The starting design is a nanobody modelled against a HEPN domain-containing protein from Flavobacteriaceae, possibly just one domain of it. All structures and outcomes here are computed, with no binding measurement behind them.

Target sequence: MARKYLSQAKKELGKKEAFYIALEKALHNFLKAKLNIETSDISKEKITSLLEDRNIDAATINEFMEVLDDCDFARYTPTTNVMMQQEFDKAKQVITKIDKQL

Starting nanobody: QVQLQESGGGLVQAGGSLRLSCKASGIVFGIEARTWYRQAPGKERELVALILRGGTIKTVDSVKGRFTISRDNVQNTVYLEMNNLKPEDTAVYYCNAFDELTEEFYWGQGTQVTVSS

Residues are numbered sequentially along each chain, without an antibody numbering scheme. The nanobody sits where a target helix, carrying D69, D70 and F73, runs into a loop carrying R75, Y76, T77 and P78. Its CDR2 faces the helix: L50, T56 and K58 lie against target F73, and K58 forms salt bridges with D69 and D70. Binder E32 and A33 in CDR1, L52 in CDR2, and F98 and F105 in CDR3 surround target Y76. F105 also covers T77 and P78, and framework W107 meets P78.

Each mutant is made from, and compared with, the parent sequence, meaning the best design up to that point.

## Mutant 1: L52R + N96T

If I introduce L52R + N96T, does predicted binding go down? Yes, it drops sharply.

In the parent, binder L52 rests against target Y76, while N96 only grazes P78. The mutant cannot be placed reliably, so its contacts are unknown. A long, charged arginine may be a poor substitute for a compact leucine beside the tyrosine ring, but the two changes cannot be separated. Neither is kept.

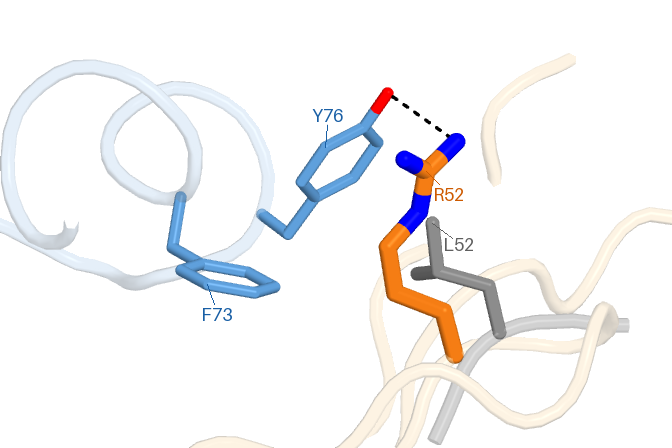
L52R near target F73 and Y76, with the old side chain gray, the new one orange and target residues blue. Dashes in these pictures mark polar contacts in a single prediction; the description keeps to bonds found in a majority of the models.

## Mutant 2: I57L + F105L

How does predicted affinity change with I57L + F105L? It falls.

Binder I57 has only a glancing contact with target F73, whereas F105 stretches across Y76, T77 and P78. No dependable binding position emerges for the mutant. Losing the broad phenyl ring seems the likelier cause, although I57L may contribute. Both are dropped.

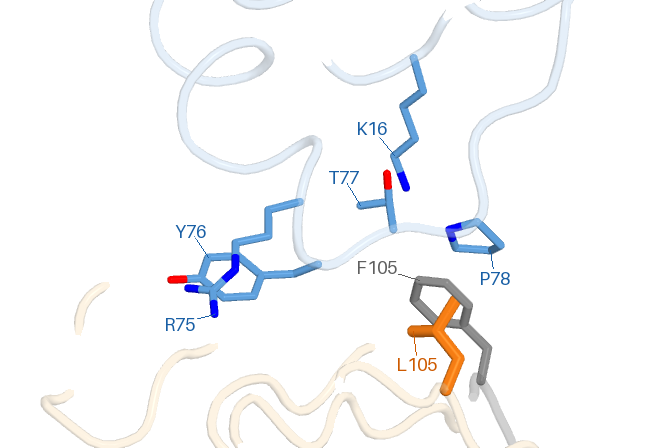
F105L with target K16, R75, Y76, T77 and P78.

## Mutant 3: T56I

Would T56I be a predicted gain or loss for binding? Neither one.

Threonine and isoleucine at this CDR2 position both lean on target F73. Both branch close to the backbone, and the extra hydrocarbon of isoleucine apparently adds little to the contact. The parent keeps T56.

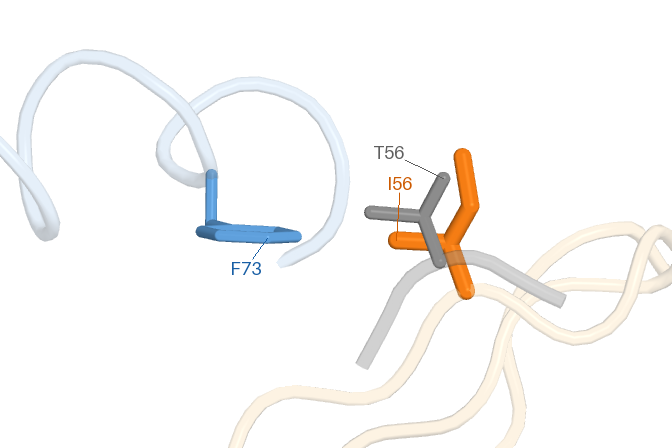
T56I beside target F73.

## Mutant 4: F105M

What is the expected effect of F105M? It is expected to diminish binding.

The binder phenylalanine that spans target Y76, T77 and P78 is now replaced on its own, and the mutant's placement becomes uncertain. Methionine is hydrophobic but slender and flexible. This suggests that the loop prefers a broad, rigid face, such as a ring that can lie against tyrosine and proline. F105 stays.

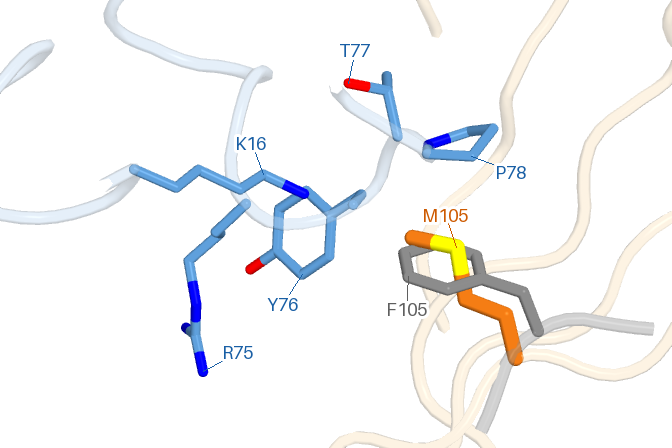
F105M with target K16, R75, Y76, T77 and P78.

## Mutant 5: L52F

With L52F, does predicted binding go down? Yes, it drops.

Binder L52 touches target Y76, and an aromatic neighbor can be a good partner for tyrosine. Here, however, the mutant finds no reliable fit. The space may be too tight for a phenyl ring, just as it may be for the earlier arginine. The parent retains leucine.

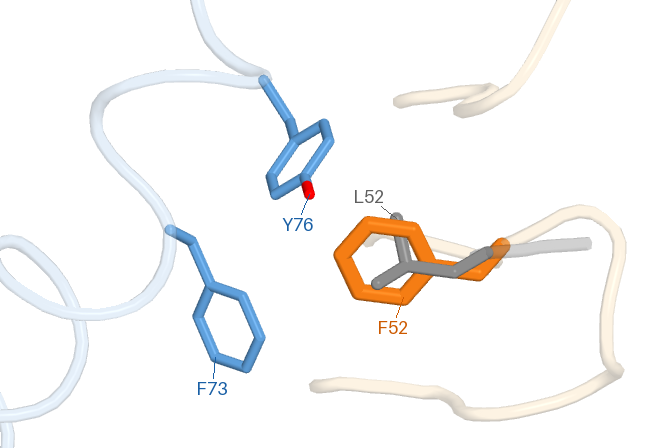
L52F near target F73 and Y76.

## Mutant 6: F29D

What happens to predicted affinity with F29D? It holds steady.

Neither phenylalanine nor aspartate at this CDR1 position maintains contact with the target. That probably explains why trading an aromatic ring for a negative charge matters so little. The change is not carried forward.

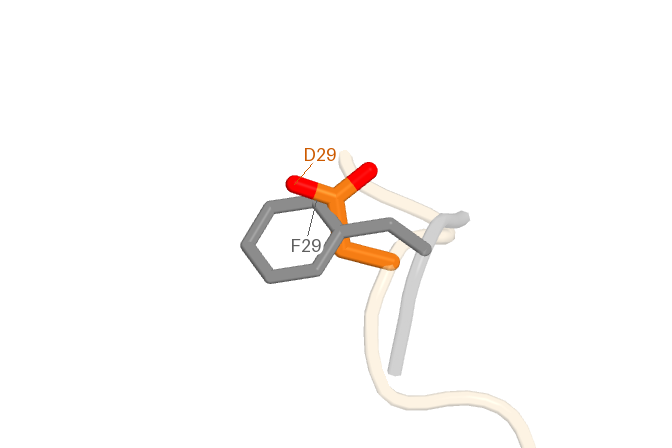
F29D, with no target residue close enough to be drawn.

## Mutant 7: R34M

Is R34M predicted to be a gain or a loss for binding? A gain.

Neither side chain at this CDR1 position makes a lasting contact with the target, so direct contacts do not explain the result. An indirect effect on the neighboring binder residues E32 and A33, which touch target Y76, is one untested possibility. R34M joins the parent sequence.

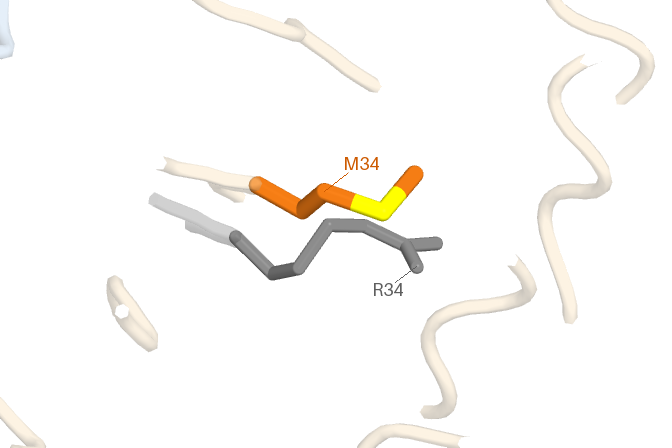
R34M, with no target residue near enough to be shown.

## Mutant 8: T56E

How is T56E expected to affect binding? It is expected to have essentially no effect.

The binder's glutamate lies against target F73, as threonine does. Since polar, hydrophobic and acidic side chains all perform alike, position 56 probably sits at a forgiving edge of the interface, where a charged tip can stay in water. The parent is unchanged.

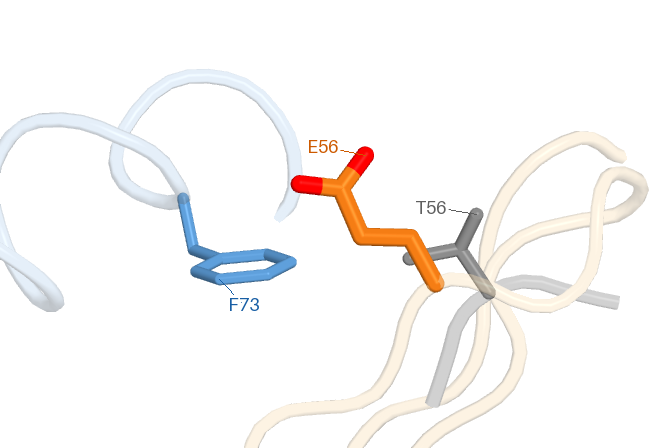
T56E beside target F73.

## Mutant 9: L50Q

If I make L50Q, does predicted binding go down? Yes, it drops.

Binder L50 makes a nonpolar contact with target F73. Glutamine gives this up and instead forms a hydrogen bond to the backbone of Y76. An amide must shed water to enter an interface, so the new bond may not repay the lost hydrophobic contact. L50 is retained.

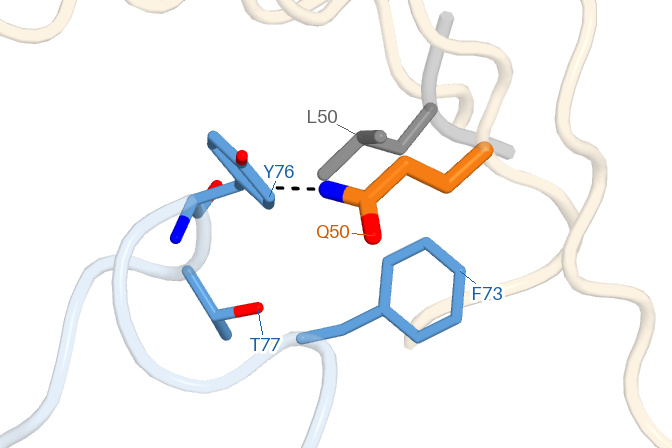
L50Q with target F73, Y76 and T77.

## Mutant 10: F98W + F105H

What change in predicted affinity follows F98W + F105H? It falls.

Binder W98 still meets target Y76, as F98 does. H105 keeps touching T77 and P78 and adds a hydrogen bond to the T77 backbone, but loses F105's contact with Y76. The parent's salt bridge between binder E100 and target R75 also disappears. A smaller, more polar ring at 105 may cover the loop less well, though the bulkier tryptophan could share the blame. Neither change is kept.

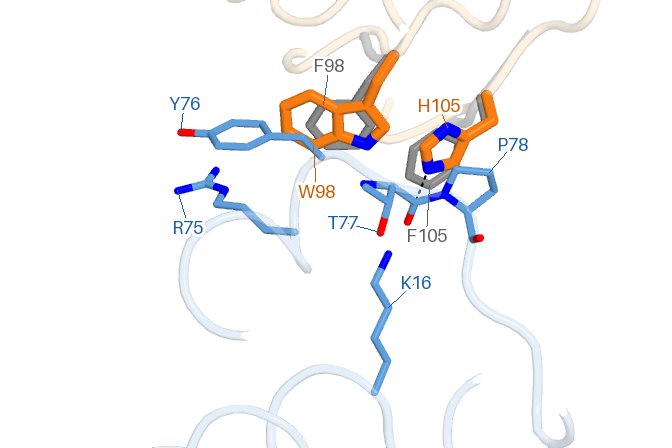
F105H and F98W with target K16, R75, Y76, T77 and P78.

## Mutant 11: T56I + E100D

Would T56I + E100D be a modelled gain or loss for binding? A gain.

Binder I56 contacts target F73, just as threonine does. In CDR3, D100 preserves the salt bridge that E100 makes with target R75 and adds a backbone hydrogen bond to it. Binder E103 now also lies along R75 and pairs with its charge.

The shorter aspartate may draw CDR3 closer around the arginine. Because T56I alone was neutral in an earlier parent, E100D is the likelier source of the gain. Both changes enter the parent sequence.

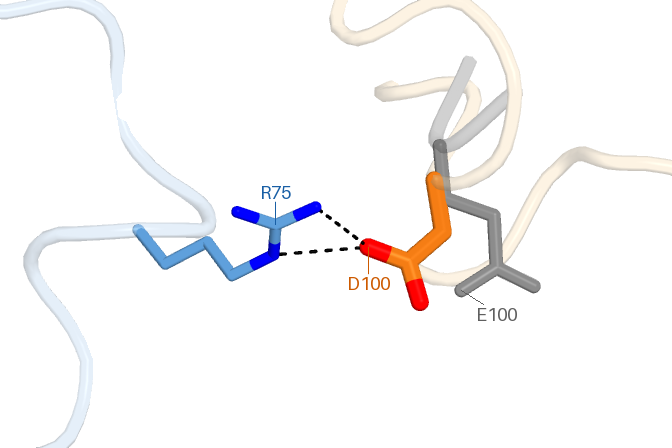
E100D beside target R75.

## Mutant 12: D100Y

What is D100Y expected to do? It is expected to weaken binding.

Binder D100 holds target R75 through a salt bridge and a backbone hydrogen bond, while tyrosine merely brushes it. Binder F98 and E103 lose their contacts with R75 too, including E103's salt bridge. A bulky, uncharged side chain seems to unsettle the whole arrangement around the arginine. D100 stays.

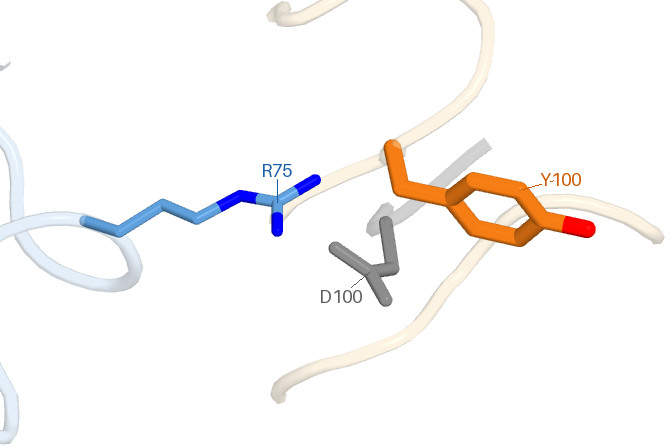
D100Y beside target R75.

## Mutant 13: K58R

Does predicted binding go down if I introduce K58R? No, it goes up.

Binder K58 forms salt bridges with target D69 and D70 and touches F73. Arginine keeps the D70 bridge and gives up the one to D69, but lies against D69, D70 and F73 together. Elsewhere, binder framework E44 gains a hydrogen bond to target Q86.

Arginine's broad, flat guanidinium group may suit this mixed acidic and aromatic surface better than lysine's small tip. K58R is carried forward.

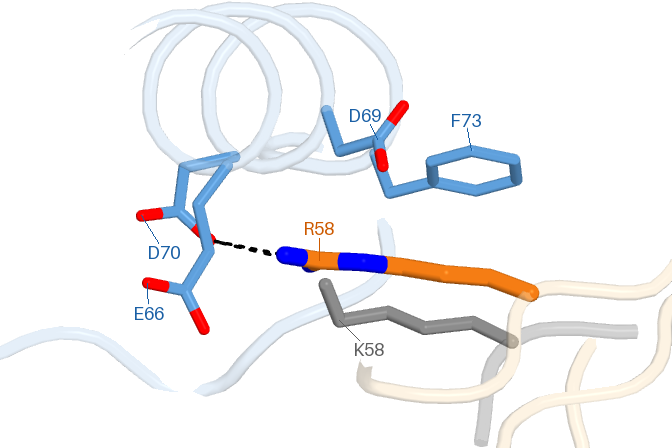
K58R with target E66, D69, D70 and F73.

## Mutant 14: F105V

How does predicted affinity respond to F105V? It falls.

The binder's valine reaches target P78 but loses phenylalanine's contacts with Y76 and T77. In the framework, binder Y37 also parts from target P78, and E44 loses its hydrogen bond to Q86. Valine appears too short to span the loop, consistent with a preference for a large nonpolar ring here. F105 remains.

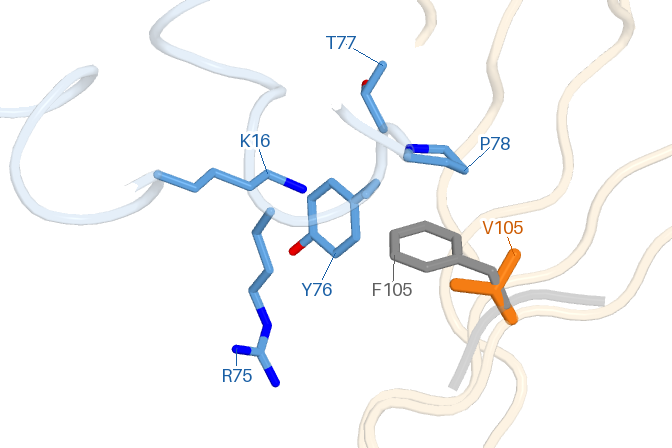
F105V with target K16, R75, Y76, T77 and P78.

## Mutant 15: I56T

Is I56T a predicted gain or loss for binding? Neither one.

Restoring the binder's original threonine preserves the contact with target F73. This again suggests that position 56 is tolerant, and it supports crediting E100D for the gain from T56I + E100D. With no advantage to reverting, the parent keeps I56.

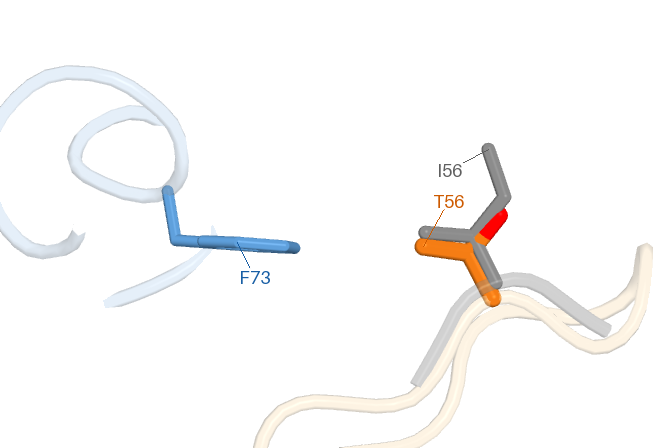
I56T beside target F73.

## Mutant 16: E32I + R58H

What is the expected effect of E32I + R58H? It is expected to diminish binding greatly.

Binder I32 touches target Y76, as E32 does. H58 still meets D69 and F73 but loses D70, along with the salt bridge. The bond from binder E44 to target Q86 goes too, and binder F98 and E103 no longer lie against R75.

Histidine is shorter than arginine and mostly uncharged at neutral pH, so it plausibly serves the acidic helix poorly. E32I is not tested alone, however, and may add to the loss. Both are dropped.

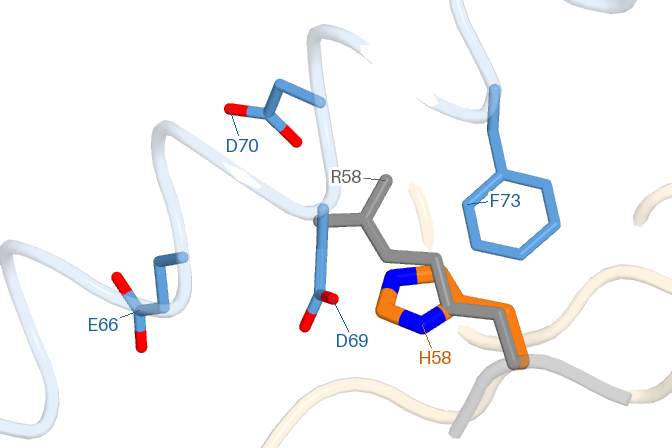
R58H with target E66, D69, D70 and F73.

## Mutant 17: L50G + L52Y

If I introduce L50G + L52Y, does predicted binding go down? Yes, it drops steeply.

In the parent, these binder leucines meet target F73 and Y76, respectively. The mutant has no trustworthy placement from which to read new contacts. Glycine removes the side chain at 50, while tyrosine adds bulk where phenylalanine already fared poorly. A gap and crowding may both be involved, though their shares are unknown. The leucines stay.

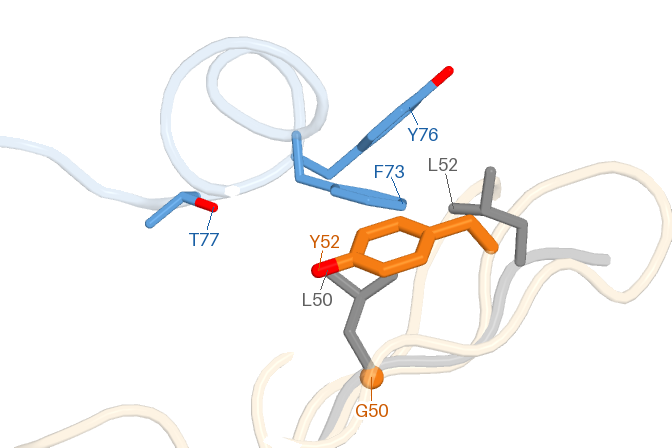
L52Y and L50G, laid onto the earlier design's pose, with target F73, Y76 and T77.

## Mutant 18: R53L + G54S

What happens to predicted affinity with R53L + G54S? It stays about the same.

Neither CDR2 position holds a contact with the target, before or after. The contacts from binder Y37 to target P78 and from binder E44 to target Q86 disappear without an evident penalty, suggesting that they are secondary. Neither change is adopted.

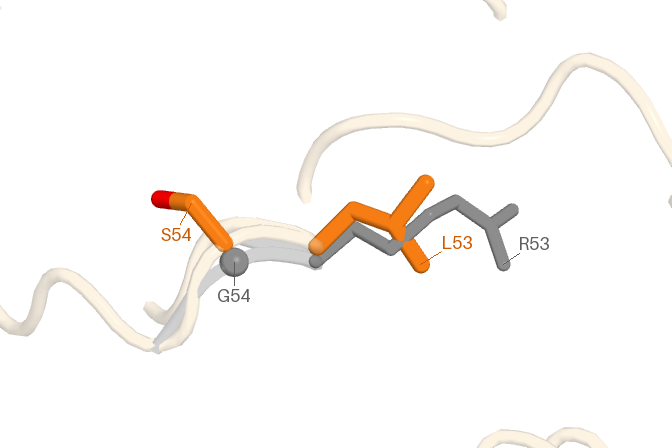
R53L and G54S, with no target residue close enough to be drawn.

## The resulting design

The best design overall carries R34M + T56I + K58R + E100D. Its predicted binding is far better than that of the starting nanobody, and its interface is modelled with confidence.

Final nanobody: QVQLQESGGGLVQAGGSLRLSCKASGIVFGIEAMTWYRQAPGKERELVALILRGGIIRTVDSVKGRFTISRDNVQNTVYLEMNNLKPEDTAVYYCNAFDDLTEEFYWGQGTQVTVSS

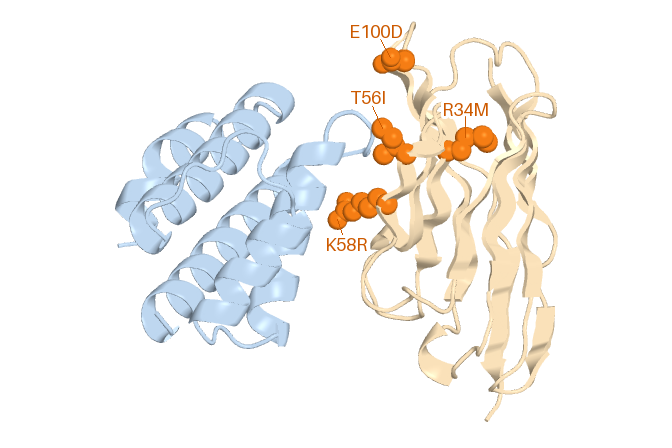
The whole final complex, with the target pale blue, the binder pale orange and side chains that differ from the start as orange spheres.

## What this target wants from a binder

The predictions favor a nonpolar center around target F73, Y76 and P78. Leucines at binder positions 50 and 52 suit F73 and Y76, and phenylalanine at 105 spans Y76 through P78. Binder E32, A33, F98 and W107 complete this region, although none is tested alone.

On either side, the predictions favor complementary charges with the appropriate shape: arginine at binder position 58 for target D69, D70 and F73, and aspartate at 100, supported by E103, for target R75. Methionine at 34 is also favored, for reasons the contacts do not reveal. Position 56 accepts varied chemistry, and the changes tried at 29, 53 and 54 matter little.

The predictions argue against smaller, more flexible or more polar replacements for F105, larger side chains at 52, and giving up the hydrophobic side chain at 50. They also disfavor losing the charge at 100 and, less certainly, at 58. A new hydrogen bond to the target's loop does not appear to make up for lost contact with its aromatic rings.